Stepwise edits to a minibinder against a vacuolar ATPase F subunit

The target was the F subunit of the vacuolar H+-transporting two-sector ATPase from Nitrososphaerota.

Target sequence: MRVVALGSRVFVTSFQLAGMEGVIVESPMDAITHIKRLLNDKDIGLILVSDDISKTMRRELAELRTKKPIPLIFELPAPGSKKESVDYRALLKQILGV

Starting binder sequence: LPEELVDVFEEWREELEELFEEVAALRELVRRARRRLAGRSSKGEFGYSGYSEAIKQVEKALKELEKKLARVIERLERRARRLRR

Backbone model:
């Protein structure tokens, strides 16, 4: 199972220095394209999105989260920002119909 | 910048610790759903075997994710300690 970080060059480079996989994105549209591709990869269990990117695509991200129960899309704070919470219990119940 | 990177790794570690606990809670929620459906499936009810399998796959994926998150968290912790030196 893979975990993939997605964000700016600085975000991804920092994550890679910790020895983890990342995808550098340059715009919100680029991020959406990559997330859609990652959602179709059955080896990926978690997508970590820099919150400076995710806050520019809230509606699109919410829609992407409803497509599959796995991978989870989780936001990490860019330096100096605060993360918004996601109700994963409600989301999983919606997707699974439980 | 190296000091800022340490702070970033510690902040990410804390966020991922919270996610780890949430994934554990999600796995338990899915496990309970699986057990309820297993009771209904044993009665020969239509459609429940396919639905039960989908829930089993999600439960398995959440268990694997817990293990992966533990390794990621440990790695971030180790890197933060090395940078502080």

All structures and outcomes described here were computed rather than measured, and real binding may differ.

The first step, Leu62Glu in the binder's second helix, was predicted to be severely damaging. Leucine had rested against target Ile70, whereas the variant could not be placed reliably on the target. Burying a carboxylate against a hydrocarbon side chain was probably too costly. The starting sequence remained the working design.

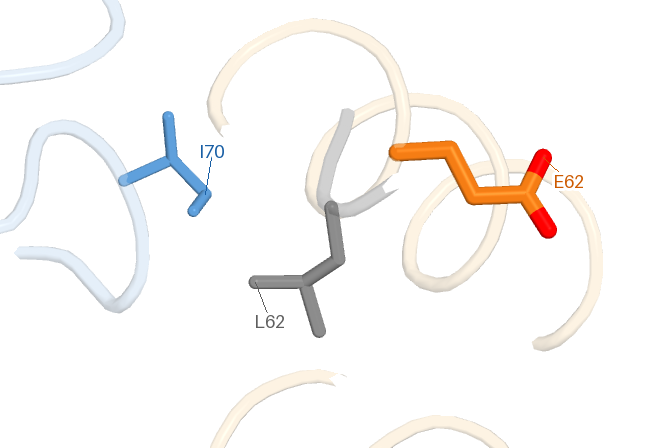
Leu62Glu beside target Ile70, with the variant overlaid on the earlier pose and the old side chain in gray, the new one in orange and target residues in blue. These views use one predicted model apiece and draw its polar contacts as dashes; the text goes by what most predictions agree on, which may be fewer bonds.

Trp12Tyr, in the first helix, ranked worse and was dropped. Tryptophan had touched target Phe11, Ser14, Phe15, Leu76 and Pro77 and formed a hydrogen bond to the Pro77 backbone. Tyrosine kept only Phe11, Ser14 and Phe15, suggesting that its smaller ring could neither span the site nor replace the indole hydrogen bond.

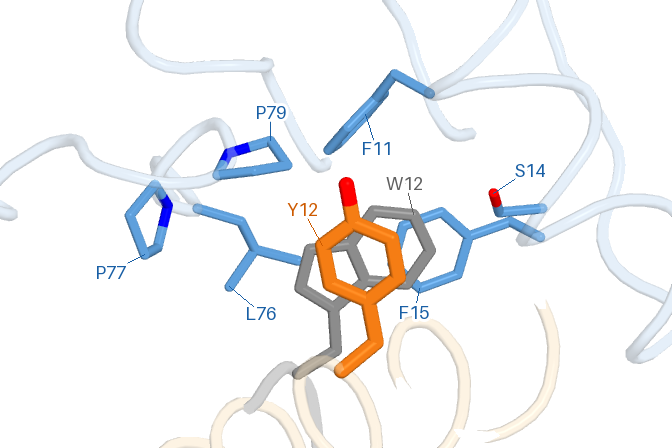
Trp12Tyr among target Phe11, Ser14, Phe15, Leu76, Pro77 and Pro79.

Val8Thr, a turn earlier in that helix, was predicted to be tolerated, with essentially no change in rank. Valine had leaned on target Pro79, which the similarly shaped but more polar threonine only grazed. This contact appeared to matter little, and the working design kept valine.

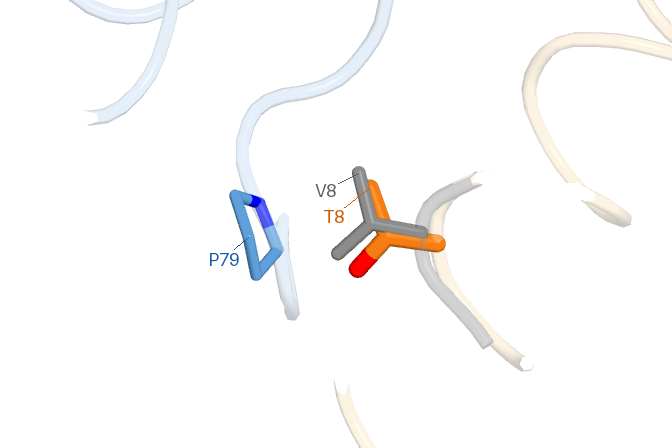
Val8Thr next to target Pro79.

In the loop between the binder's helices, Tyr51Trp was expected to reduce affinity and was not retained. Tyrosine had lain against target Leu96 and hydrogen-bonded to its backbone. Tryptophan made only marginal contact there, plausibly because the bulkier ring fitted differently and lacked the hydroxyl.

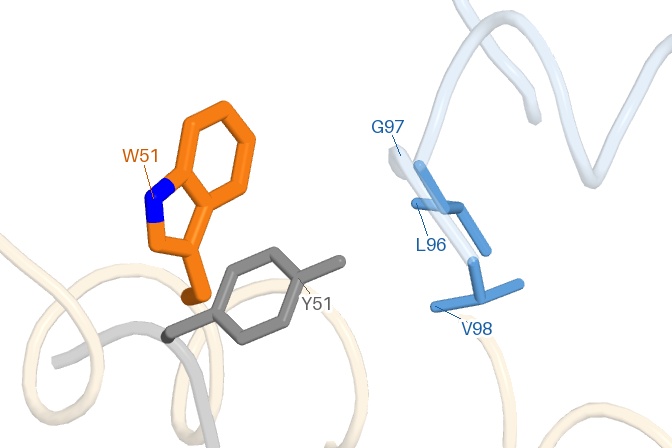
Tyr51Trp near target Leu96, Gly97 and Val98.

With Leu19Arg in the first helix, the modelled interface deteriorated sharply. Leucine had sat against target Leu46 and Phe74, and with arginine no dependable binding arrangement emerged. These nonpolar partners probably offered nothing to compensate for stripping water from a charged group, and leucine stayed.

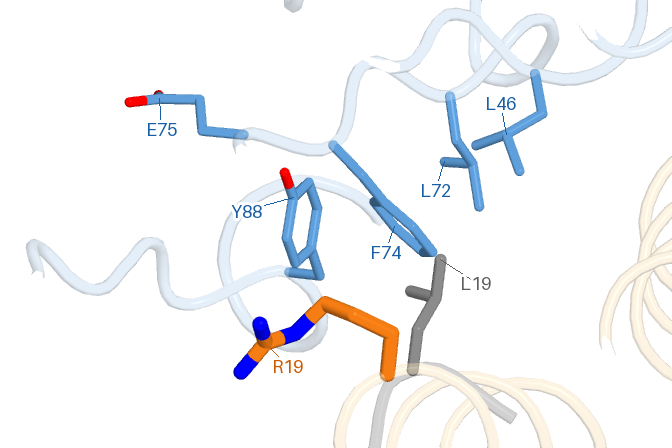
Leu19Arg with target Leu46, Leu72, Phe74, Glu75 and Tyr88.

The next step combined Leu5Thr and Leu16Val in the first helix with Lys68Trp in the second, and ranked far worse. Binder Leu5 had contacted target Ser14, binder Leu16 had met target Leu48, Phe74 and Leu76, and binder Lys68 had touched target Val3. The variant's placement was uncertain. Packing lost to the shorter side chains or crowding by tryptophan could have contributed, but the effects were not separable, and all three edits were discarded.

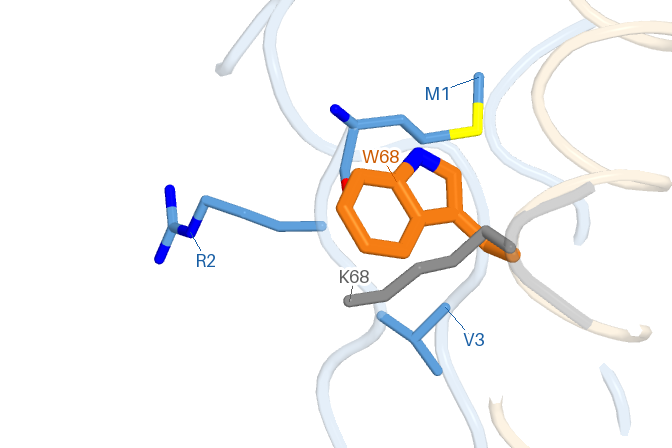
Lys68Trp near target Met1, Arg2 and Val3, with the variant superimposed on the earlier pose.

Leu5Thr alone was computed to be unfavorable and was also set aside. The shorter threonine lost its hold on target Ser14, and neighboring binder Phe9 no longer touched target Ala18. The penalty was smaller than in the preceding step, implying that Leu16Val, Lys68Trp or both had added to the damage there.

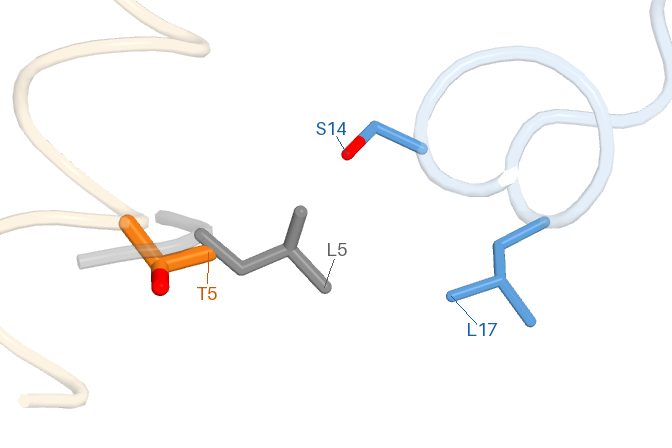
Leu5Thr beside target Ser14 and Leu17.

Arg79Ser, late in the second helix, was expected to enhance affinity and entered the working design. Arginine had hydrogen-bonded to the backbone of target Leu17 and rested on Ala18, while serine only brushed both. Binder Glu22 also lost contact with target Tyr88. These losses did not explain the gain, although a short side chain might have been less costly to immobilize.

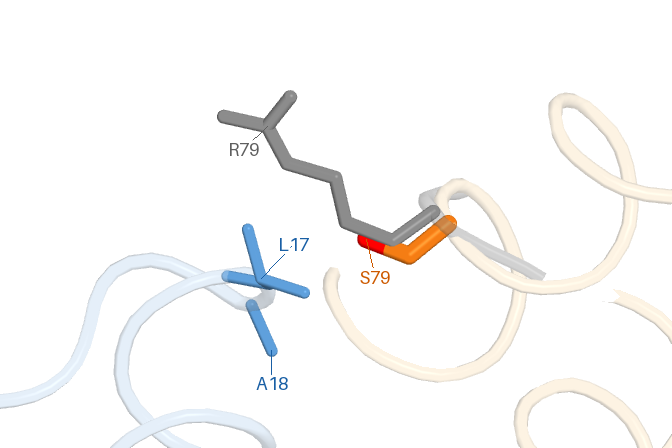
Arg79Ser alongside target Leu17 and Ala18.

Together, Leu26Val and Leu29Ser in the first helix and Ala54Asp in the loop were computed to be strongly unfavorable. In the working design, binder Leu26 only skimmed target Leu72, whereas valine met target Arg89, Leu92 and Lys93. Serine grazed target Lys93 where leucine had lacked a steady partner, and binder position 54 had none in either form. Elsewhere, binder Leu16 and Leu19 lost target Leu48 and Leu46, respectively, and binder Glu22 approached the like-charged target Asp87. This suggested a shift to a poorer fit, and the combination was rejected.

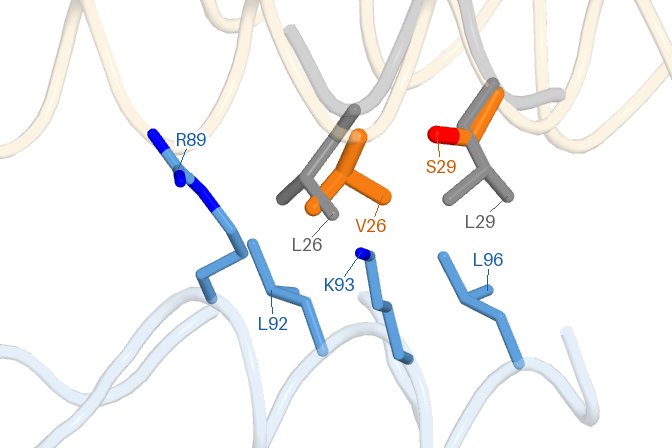
Leu26Val and Leu29Ser near target Arg89, Leu92, Lys93 and Leu96, with the old binder overlaid on the new pose.

Leu16Gly ranked far worse than the working design. This first-helix leucine had nestled against target Leu48, Phe74 and Leu76, none of which glycine consistently reached. Removing the side chain probably left a hydrophobic cavity, and the flexibility of glycine may also have loosened the helix.

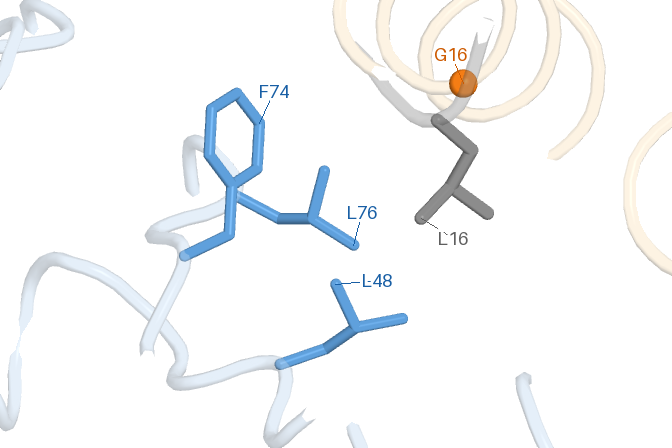
Leu16Gly facing target Leu48, Phe74 and Leu76.

In the second helix, Leu69Arg was expected to reduce affinity greatly and was not kept. Leucine had contacted target Leu46, and the variant gave no well-defined complex. As at binder position 19, a charge directed toward this nonpolar residue appeared hard to accommodate.

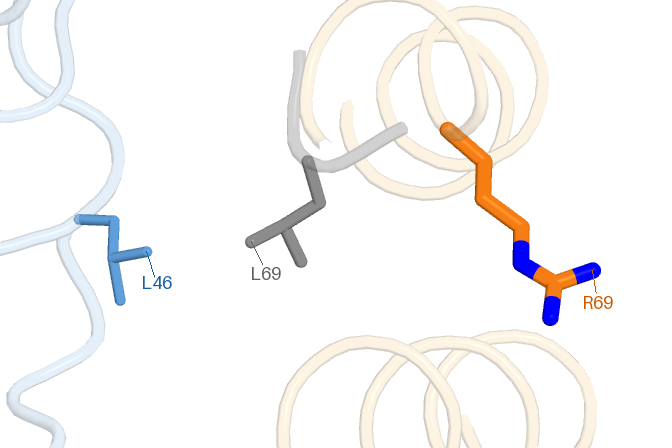
Leu69Arg beside target Leu46, with the variant placed on the earlier pose.

The adjacent edit Lys68Arg ranked worse, leaving lysine in place. Both side chains carried a positive charge and both lay against target Val3, so the contacts offered no explanation for the difference.

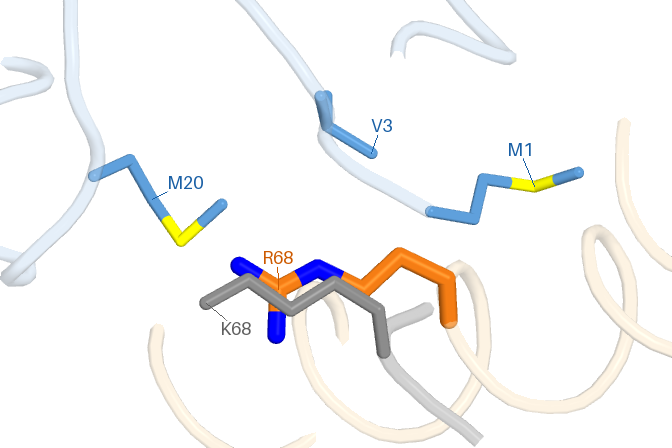
Lys68Arg with target Met1, Val3 and Met20.

On its own, Ala54Asp was predicted to be advantageous and joined Arg79Ser in the working design. Neither residue at this loop position consistently touched the target, so any benefit was presumably indirect, perhaps through loop shape or overall charge. The result suggested that the earlier combination had suffered from including Leu26Val, Leu29Ser or both.

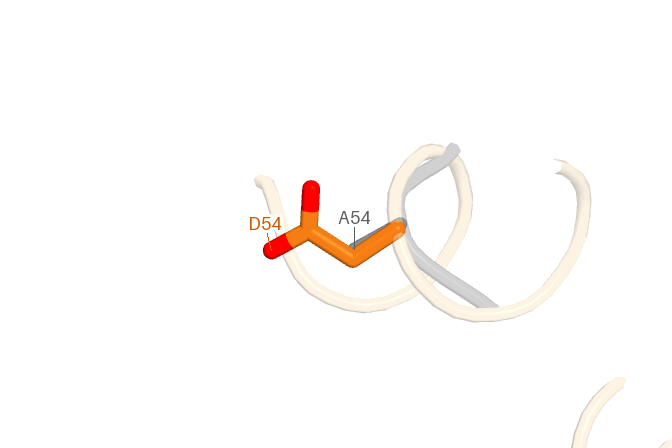
Ala54Asp with the old binder superimposed on the new pose and no target residue near enough to draw.

Tyr48Phe, also in the loop, was computed to be neutral and was not adopted. Neither ring engaged the target steadily, consistent with the hydroxyl being dispensable in this design. Binder Leu69 gained contact with target Leu46 without an appreciable change in rank.

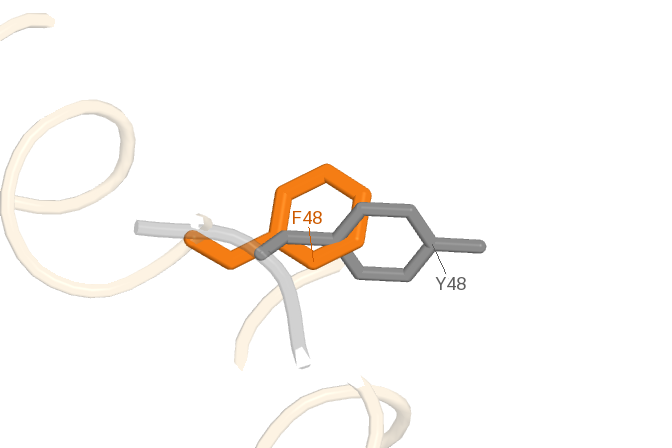
Tyr48Phe, with no target residue within drawing distance.

Trp12Val was predicted to be highly damaging. Tryptophan in the working design still covered target Phe11, Ser14, Phe15 and Leu76 and hydrogen-bonded to the Pro77 backbone, whereas the valine variant found no reliable position. Alongside the milder loss with tyrosine, this suggested that a smaller aromatic ring partly filled the site and a short aliphatic group could not. Tryptophan was retained.

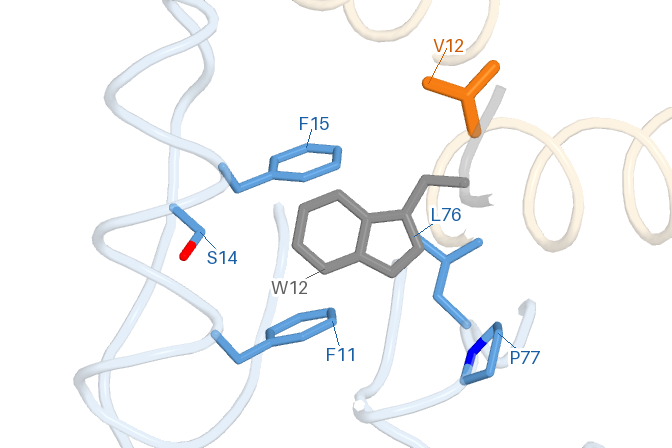
Trp12Val among target Phe11, Ser14, Phe15, Leu76 and Pro77, with the variant overlaid on the earlier pose.

The modelled interface deteriorated markedly with Leu76Ala in the second helix, and the edit was dropped. Leucine had reached target Met20, while alanine only brushed target Ala18. Across the interface, binder Trp12 and Glu15 both lost contact with the target's own Leu76. New interactions, including a salt bridge from binder Glu18 to target Lys83, apparently did not offset the lost packing.

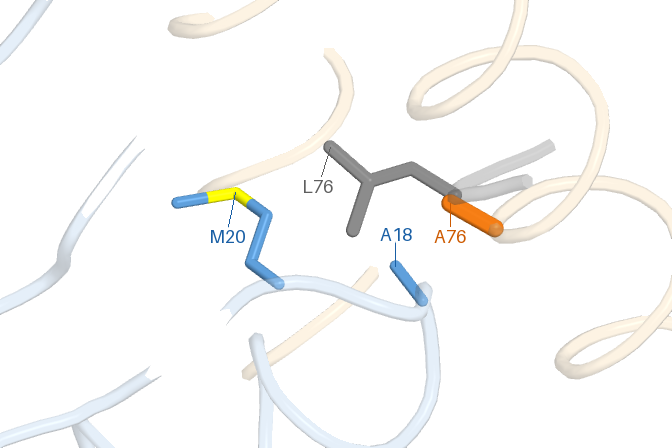
Binder Leu76Ala near target Ala18 and Met20.

A step combining Glu22Ile and Ala25Val in the first helix with Gly47Arg in the loop ranked better, and all three edits were carried forward. Isoleucine preserved the contact that glutamate had made with target Tyr88 and added target Val86. Binder positions 25 and 47 had no persistent target partner before or after. Binder Trp12 gained target Pro79, while binder Leu26 lost target Tyr88 and Arg89 and binder Ala33 lost target Val98. A better hydrophobic match at binder position 22 was a plausible cause, but none of these edits was tested alone.

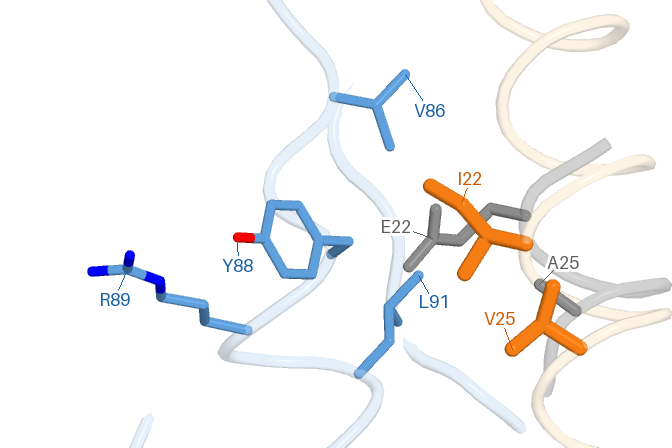
Glu22Ile and Ala25Val with target Val86, Tyr88, Arg89 and Leu91.

Gln57Glu, in the second helix, was computed to be strongly unfavorable and was discarded. Neither side chain made a lasting target contact, yet the binder settled into a different pose. The added negative charge may have acted indirectly, as local contacts did not account for the result.

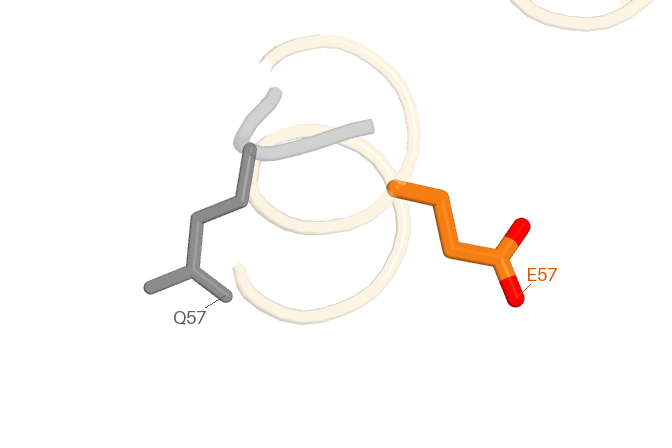
Gln57Glu with the old binder overlaid on the new pose and no target residue close enough to show.

The best design overall carried Glu22Ile, Ala25Val, Gly47Arg, Ala54Asp and Arg79Ser. It ranked far better than the starting design, and its interface was predicted with confidence.

Final binder sequence: LPEELVDVFEEWREELEELFEIVAVLRELVRRARRRLAGRSSKGEFRYSGYSEDIKQVEKALKELEKKLARVIERLERSARRLRR

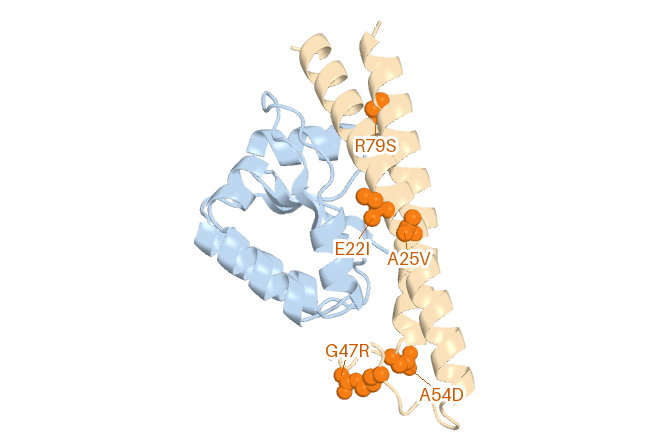
The whole final complex, with the target in pale blue, the binder in pale orange and side chains that differ from the start as orange spheres.

Overall, the predictions favored a binder whose two helices covered the target's nonpolar surface with large hydrophobic side chains. In the first helix, they favored Trp12 for spanning target Phe11, Phe15 and Leu76 while hydrogen-bonding to the Pro77 backbone, Leu16 against target Leu48, Phe74 and Leu76, and Leu19 against target Leu46 and Phe74. In the second, they favored Leu62, Leu69 and Leu76 against target Ile70, Leu46 and Met20, respectively. Around this core, binder Leu5, Tyr51 and Lys68 were preferred to the replacements tried, whereas position 8 accepted threonine.

The predictions also favored a small serine at binder position 79, an acidic aspartate at 54 and, as a group, Ile22 with Val25 and Arg47. In the final model, binder Tyr48 hydrogen-bonded to the backbone of target Ile95, so its earlier tolerance of phenylalanine might no longer hold. The edits most disfavored on their own introduced a charge at binder position 19, 62 or 69, placed a small side chain at 12, 16 or 76, or put glutamate at 57 despite that position's lack of steady target contact.